The target is an SRPBCC family protein from Cyanophyceae.

Target sequence: MNAMEQANIIERISQIGAVVNLFKSQFPDSSVNLSPWVKDENTAKFDDPDSIDFAFHFPRRSFVCQSQTILMQIRLPGTTIANPQRVIGVELSGHDYMGQQWRFATAGRWEFWGTVLPLPDAEQKLRQICLQILQVFNLVIKSGATENPQAITPRKTKAG

Starting minibinder sequence: MRIESVKFIRRDGRLVLRQRFDNGKIAEFPLDEPIPPDADLDDVFARRAFEFAEQFRRFLAQQ

In silico complex, binder last:
């Protein structure tokens, strides 16, 4: 579902703003589209109410992200399982006029895969954005998915 | 009362946030500053989301 349509309660409005600010803090040349999906009677029945969807466009093409557009989909739990404000995962994909170049999902191994991957620095920024998004929305994800402690101290010691 | 839809409208060179509620009410929140004709409205919404959320809170408290 388009992020603009998910902006239907005060908390969601603030969360959507926070997500965009997080992304643009790392990629300030990008612009957001809060309604990436065209809505009409032919597409309404395929709309997924359990996601918040953004598109981030680069004016020409980002060399570091290897894409013109990054589609971001924030996955919400179903209403019967958890607080509807909670997030279970984030999915990213990079696109240009030749199609999807790469994808990434926090529900898996936190790995990028595809035909042409972002540069290592951009991958790190995208991972950090996703981590911060999970923290903005809820704490449920931290119990199962956020196992990335090695960013703190790569242990390299020489016992004397 | 819940927001049913949110839409930006350009009016007299200003951005107006229009919100429709599930009870049929419509609220419009104009921004004070002029918005250039080529401004990215989604960026404006995201940049000012906290302000819009606070205006919503005040509006709902008056209902």
């Amino acid at each position: 579902m388009n992020a603009m349509e998910q902006a239907n309660i005060i908390e969601r409005i603030s969360q959507i703003g926070a997500v965009v600010n997080l992304f643009k803090s790392q990629f300030p040349d990008s612009s957001v589209n809060l309604s990436p999906w065209v809505k009409d009677e032919n597409t309404a029945k395929f709309d997924d109410p359990d996601s918040i969807d953004f598109a981030f466009h680069f004016p020409r093409r980002s060399f570091v992200c290897q894409s013109q557009t990054i589609l971001m989909q924030i996955r919400l739990p179903g209403t019967t399982i958890a607080n509807p404000q909670r997030v279970i995962g984030v999915e990213l994909s990079g696109h240009d006029y030749m199609g999807q170049q790469w994808r990434f999902a926090t529900a898996g191994r936190w790995e990028f895969w595809g035909t042409v991957l972002p540069l290592p620095d951009a991958e790190q920024k995208l991972r950090q954005i996703c981590l911060q998004i999970l923290q903005v929305f809820n704490l449920v994800i931290k119990s199962g998915a956020t196992e990335n402690p090695q960013a703190i101290t790569p242990r390299k010691t020489k016992a004397g | 009362m819940r927001i049913e839809s949110v839409k930006f409208i350009r009016r007299d060179g200003r951005l107006v946030l229009r919100q429709r509620f599930d009870n049929g009410k419509i609220a419009e929140f104009p921004l004070d500053e002029p918005i250039p004709p080529d401004a990215d409205l989604d960026d404006v919404f995201a940049r000012r989301a906290f302000e819009f959320a606070e205006q919503f809170r005040r509006f709902l408290a008056q209902q």

All structures and effects described here are predictions from a model, and none has been tested by experiment.

## Candidate 1: D42L

The model suggests that D42L leaves affinity for the target lower than that of the starting design, which serves as the first reference. The change replaces a carboxylate in the binder's helix with a hydrophobic branch. Neither design has a reliable position on the target, so no contact explains the loss.

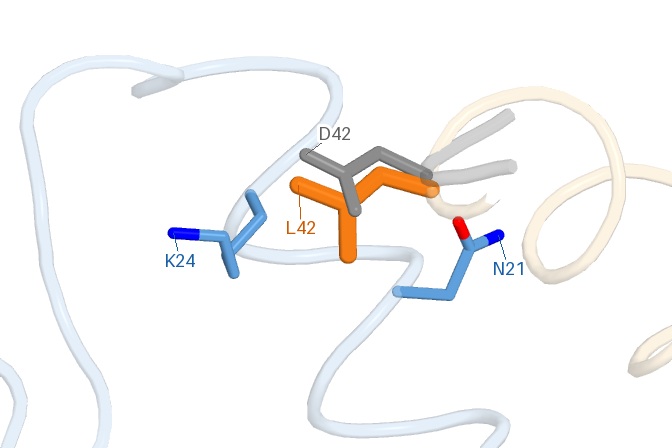
D42L near target N21 and K24, with the old binder laid onto the new pose, the old side chain in gray, the new one in orange and target residues in blue. Only one of the repeated predictions is pictured each time, with dashes for its possible hydrogen bonds; the description keeps to bonds found in a majority of the models.

## Candidate 2: I3V

Set against the reference, I3V is predicted to bind more weakly. Valine keeps the branched, hydrophobic character of this binder loop residue but is one carbon smaller. The binding mode is uncertain with either residue, leaving the role of that carbon unclear.

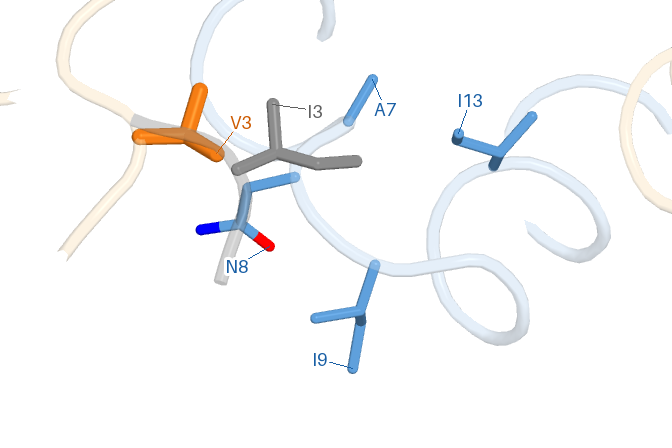
I3V with target A7, N8, I9 and I13.

## Candidate 3: A49Y

A49Y appears detrimental to predicted binding. A methyl group on the binder's helix becomes a phenol ring, which needs much more room. Crowding is conceivable, but neither complex is defined well enough to show it.

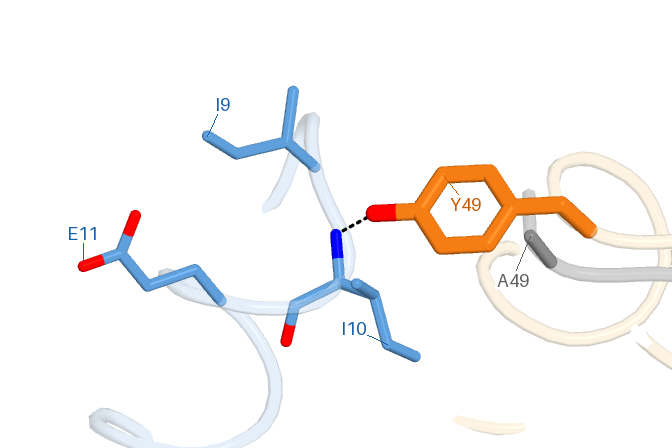
A49Y near target I9, I10 and E11, with the old binder laid onto the new pose.

## Candidate 4: F45Y and F56M

In terms of binding the target, F45Y with F56M is expected to make the binder inferior to the reference. Both lie in its helix: one adds a hydroxyl to a ring, and the other trades a ring for a flexible thioether. Placement on the target stays uncertain, and the loss cannot be assigned to either change.

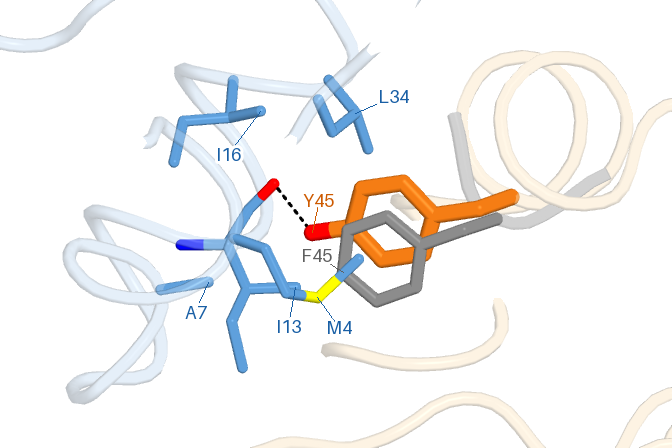
F45Y with target M4, A7, I13, I16 and L34.

## Candidate 5: A49I

The A49I variant is predicted to be a weaker binder than the reference. Isoleucine is bulkier than alanine and less favorable in a helix. Together with the tyrosine result, this suggests that binder position 49 prefers a small residue, although there are no dependable contacts to confirm it.

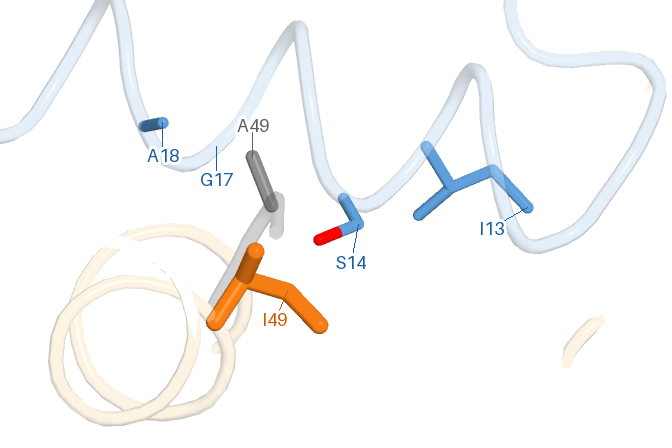
A49I near target I13, S14, G17 and A18, with the old binder laid onto the new pose.

## Candidate 6: D42L and R57K

The model suggests that D42L with R57K lowers affinity. The binder's helix loses a negative charge at position 42 and keeps a positive one at 57. D42L is unfavorable alone and could account for the result, but the binding mode remains unresolved and the lysine's effect is unknown.

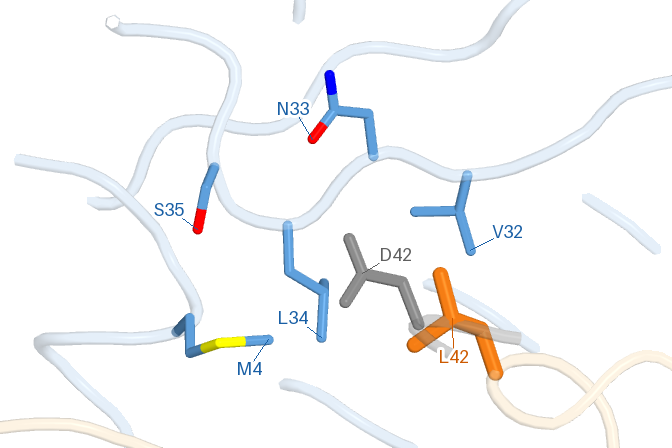
D42L with target M4, V32, N33, L34 and S35.

## Candidate 7: R47E

Compared with the reference, R47E is predicted to bind far more strongly, and it becomes the new reference. With this charge reversal in its helix, the binder takes up a well-defined position on the target.

Binder E47 only grazes target N21, so its own contacts do not explain so large a gain. Electrostatics may: target K24 lies about a helical turn from N21 and forms a salt bridge with binder D43. An arginine near that lysine could be repelled, whereas a glutamate would complement it.

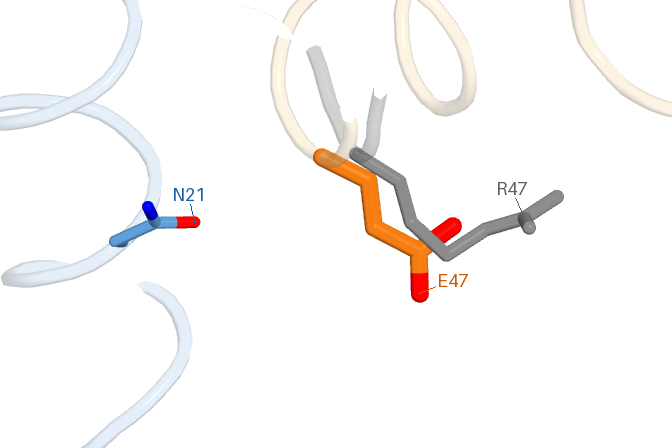
R47E beside target N21.

## Candidate 8: F50D and F56M

Together, F50D and F56M appear highly detrimental to predicted binding. In the binder's helix, F50 has no consistent target partner, and D50 merely brushes target S14. Binder F56 rests against target N8, I10 and I13, while M56 keeps only I10.

The binder also shifts. Its F8 leaves target A7, and both its L17 packing and its Q19 hydrogen bond with target N8 disappear. This candidate alone cannot show which change is responsible.

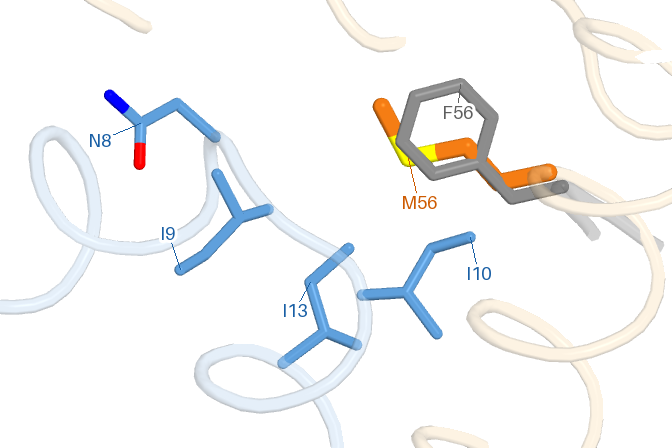
F56M with target N8, I9, I10 and I13.

## Candidate 9: D43N

For binding the target, D43N is expected to make the binder far inferior to the reference. From the binder's helix, D43 forms a salt bridge with target K24, lies against S31 and hydrogen-bonds to the backbone of V32. With asparagine, the binder has no reliable placement. The two side chains are nearly the same size, so the negative charge is probably what matters.

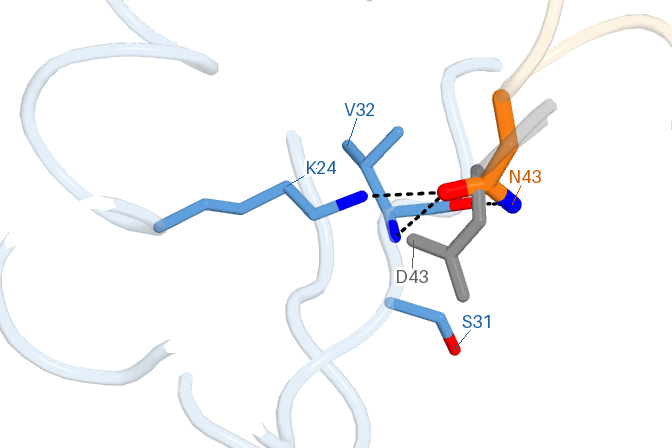
D43N with target K24, S31 and V32.

## Candidate 10: F50D

The F50D variant is predicted to be a far weaker binder than the reference. This change alone unsettles the binding mode, so it could account for the loss in candidate 8. Since F50 makes no persistent target contact here, lost contacts do not explain the result. Aspartate may destabilize the binder's helix or be costly to strip of water near the interface.

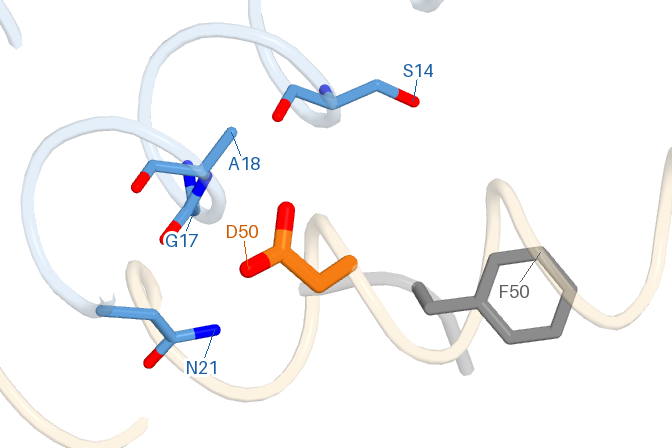
F50D near target S14, G17, A18 and N21, with the variant laid onto the earlier design's pose.

## Candidate 11: I3A and K7Y

The model suggests that I3A with K7Y leaves affinity far lower than before. In the reference, binder loop residue I3 just reaches target N8, and K7, on the binder's first strand, skims target M4. The variant has no dependable position on the target. Such light contacts hardly explain the loss, which could stem from the smaller loop residue, the exchange of a charge for a ring, or both.

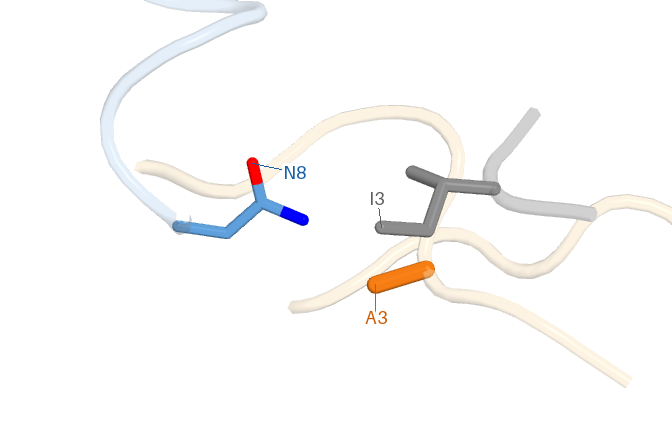
I3A near target N8, with the variant laid onto the earlier design's pose.

## Candidate 12: F56I and R57V

Against the reference, F56I with R57V gives far weaker computed binding. Binder F56 covers target N8, I10 and I13, and binder R57 also leans on I10. After the changes, the complex is poorly defined. Adjacent beta-branched residues may both weaken the helix and fall short of this patch, though their separate effects are unknown.

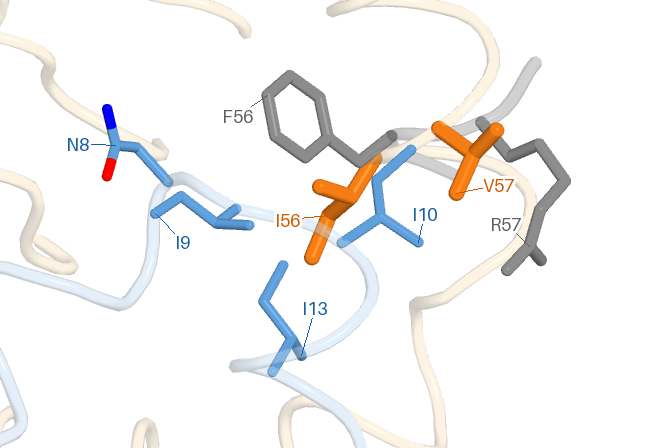
F56I and R57V near target N8, I9, I10 and I13, with the variant laid onto the earlier design's pose.

## Candidate 13: F8L and D40N

F8L with D40N appears beneficial to predicted binding, and both join R47E in the reference. On the binder's first strand, F8 contacts target M4, A7 and L34, whereas the smaller L8 has no lasting partner. In a binder loop, D40 only grazes target V32, but N40 hydrogen-bonds to its backbone, perhaps because an amide can donate a hydrogen bond where a carboxylate cannot.

The binder shifts, bringing its I3 against target N8 and its F45 against target M4. Binder V6 leaves target E5, and binder L17 and Q19 lose their contacts with target N8. The gain may come from the new hydrogen bond, the repacking or both, so neither change takes sole credit.

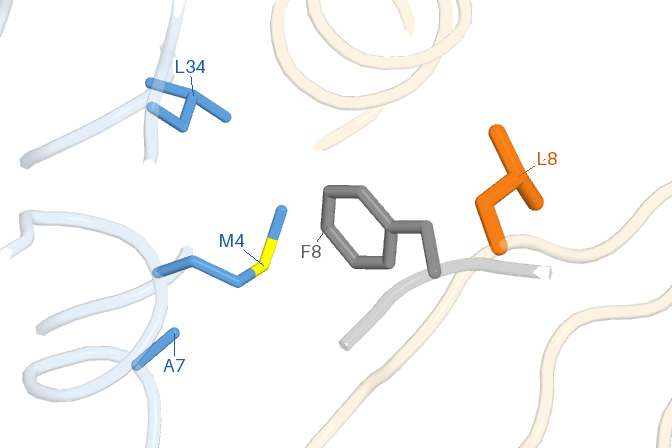
F8L with target M4, A7 and L34.

## Candidate 14: D42T

In modelled binding, D42T makes the binder far inferior to the reference. D42, in the binder's helix, lies along target V32, N33 and L34 and hydrogen-bonds to the L34 backbone. With threonine, no clear binding mode remains. The carboxylate probably suits this backbone in a way that neither threonine's hydroxyl nor the leucine tried earlier can match.

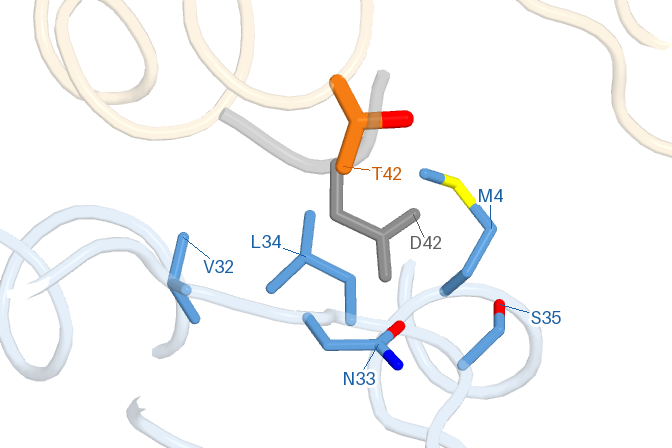
D42T with target M4, V32, N33, L34 and S35.

## Candidate 15: N40D and A49L

The variant carrying N40D and A49L is predicted to be a far weaker binder than the reference. In the reference, binder N40 bonds to the backbone of target V32 and binder A49 sits against target I13; the variant cannot be placed with confidence.

The changes are not separated here. Still, D40 is compatible with a defined complex in candidate 7, while every larger residue tried at position 49 accompanies a loss, so crowding by leucine is a plausible contributor.

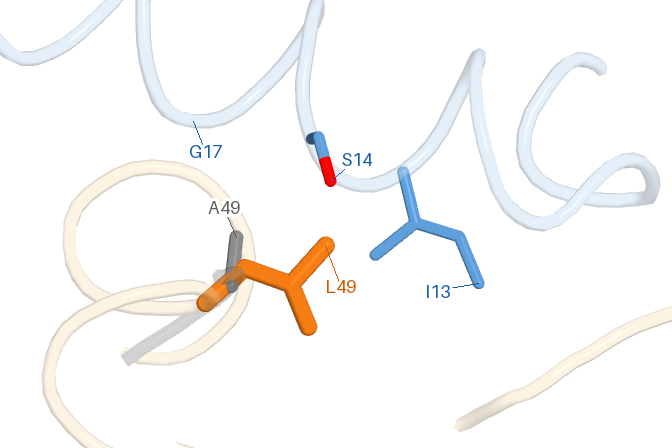
A49L near target I13, S14 and G17, with the variant laid onto the earlier design's pose.

## Candidate 16: F56M

The model suggests that F56M raises affinity, and the change is carried into the reference. At this position in the binder's helix, both side chains contact target I10 and I13, so the gain involves no new partner. Flexible methionine may fit the two branched isoleucines better than a rigid ring does.

The losses in candidates 4 and 8, which also contain F56M, may therefore reflect the accompanying changes or the different sequence backgrounds.

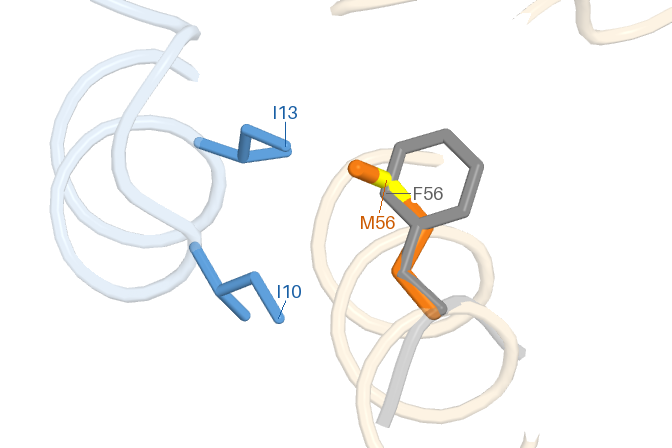
F56M with target I10 and I13.

## Candidate 17: F50D

Relative to the updated reference, F50D is predicted to bind far more weakly. Binder F50 now lies against S14 and A18 on the target's helix, and with aspartate the binder again loses its defined position. This small, uncharged patch probably suits a ring while offering a carboxylate little compensation for lost water. Because F50D is also harmful where that packing is not steady, helix stability may matter too.

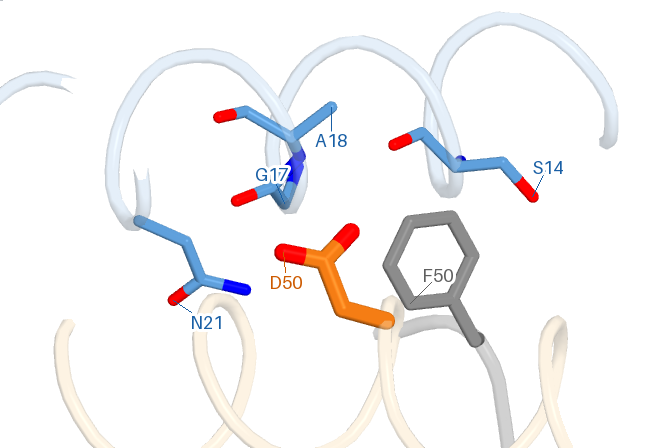
F50D near target S14, G17, A18 and N21, with the variant laid onto the earlier design's pose.

## Candidate 18: D43L

D43L appears highly detrimental to predicted binding. The binder's helix loses its salt bridge to target K24, its packing against S31 and its hydrogen bond to the V32 backbone. L43 finds no consistent partner, and the binder sits differently on the target. As both asparagine and leucine cause large losses, the carboxylate probably helps fix the binder's orientation.

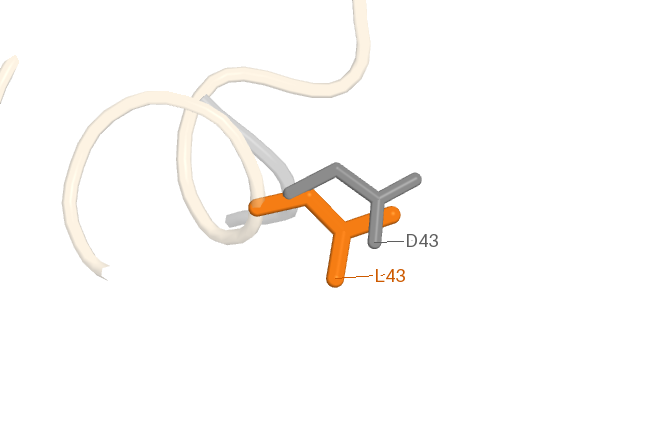
D43L with the old binder laid onto the new pose and no target residue close enough to be drawn.

## The resulting design

The best design overall is candidate 16, which carries F8L, D40N, R47E and F56M. It is predicted to bind far better than the starting design, and its interface is modelled with confidence.

Final sequence: MRIESVKLIRRDGRLVLRQRFDNGKIAEFPLDEPIPPDANLDDVFAERAFEFAEQMRRFLAQQ

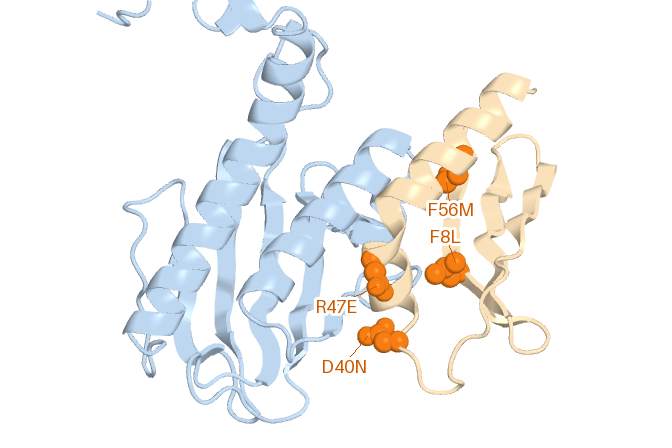
The whole final complex, with the target in pale blue, the binder in pale orange and the side chains that differ from the start as orange spheres.

## What the target wants from a binder

The predictions favor a binder helix with a polar anchor at one end, followed by a hydrophobic face. The anchor calls for aspartate at binder position 43, meeting target K24 and the V32 backbone, and at 42, meeting the target L34 backbone. Binder N40 adds a hydrogen bond to target V32, though its benefit is seen only together with F8L. Glutamate is strongly preferred to arginine at binder position 47, despite little direct contact.

On the hydrophobic face, small binder residues appear to allow a close approach: A46 meets target V20, and A49 and A53 meet target I13. Larger ones flank them, with binder F45 on target M4, I13 and L34, binder F50 on target S14 and A18, and binder M56 on target I10 and I13. Binder I3, V6 and R57 extend the packing around target A7, N8 and I10. The roles of binder V6, A46 and A53 rest on modelled contacts alone.

The predictions disfavor replacing either anchoring aspartate, enlarging binder A49, putting aspartate at position 50 or shortening I3. They also disfavor the beta-branched pair F56I and R57V.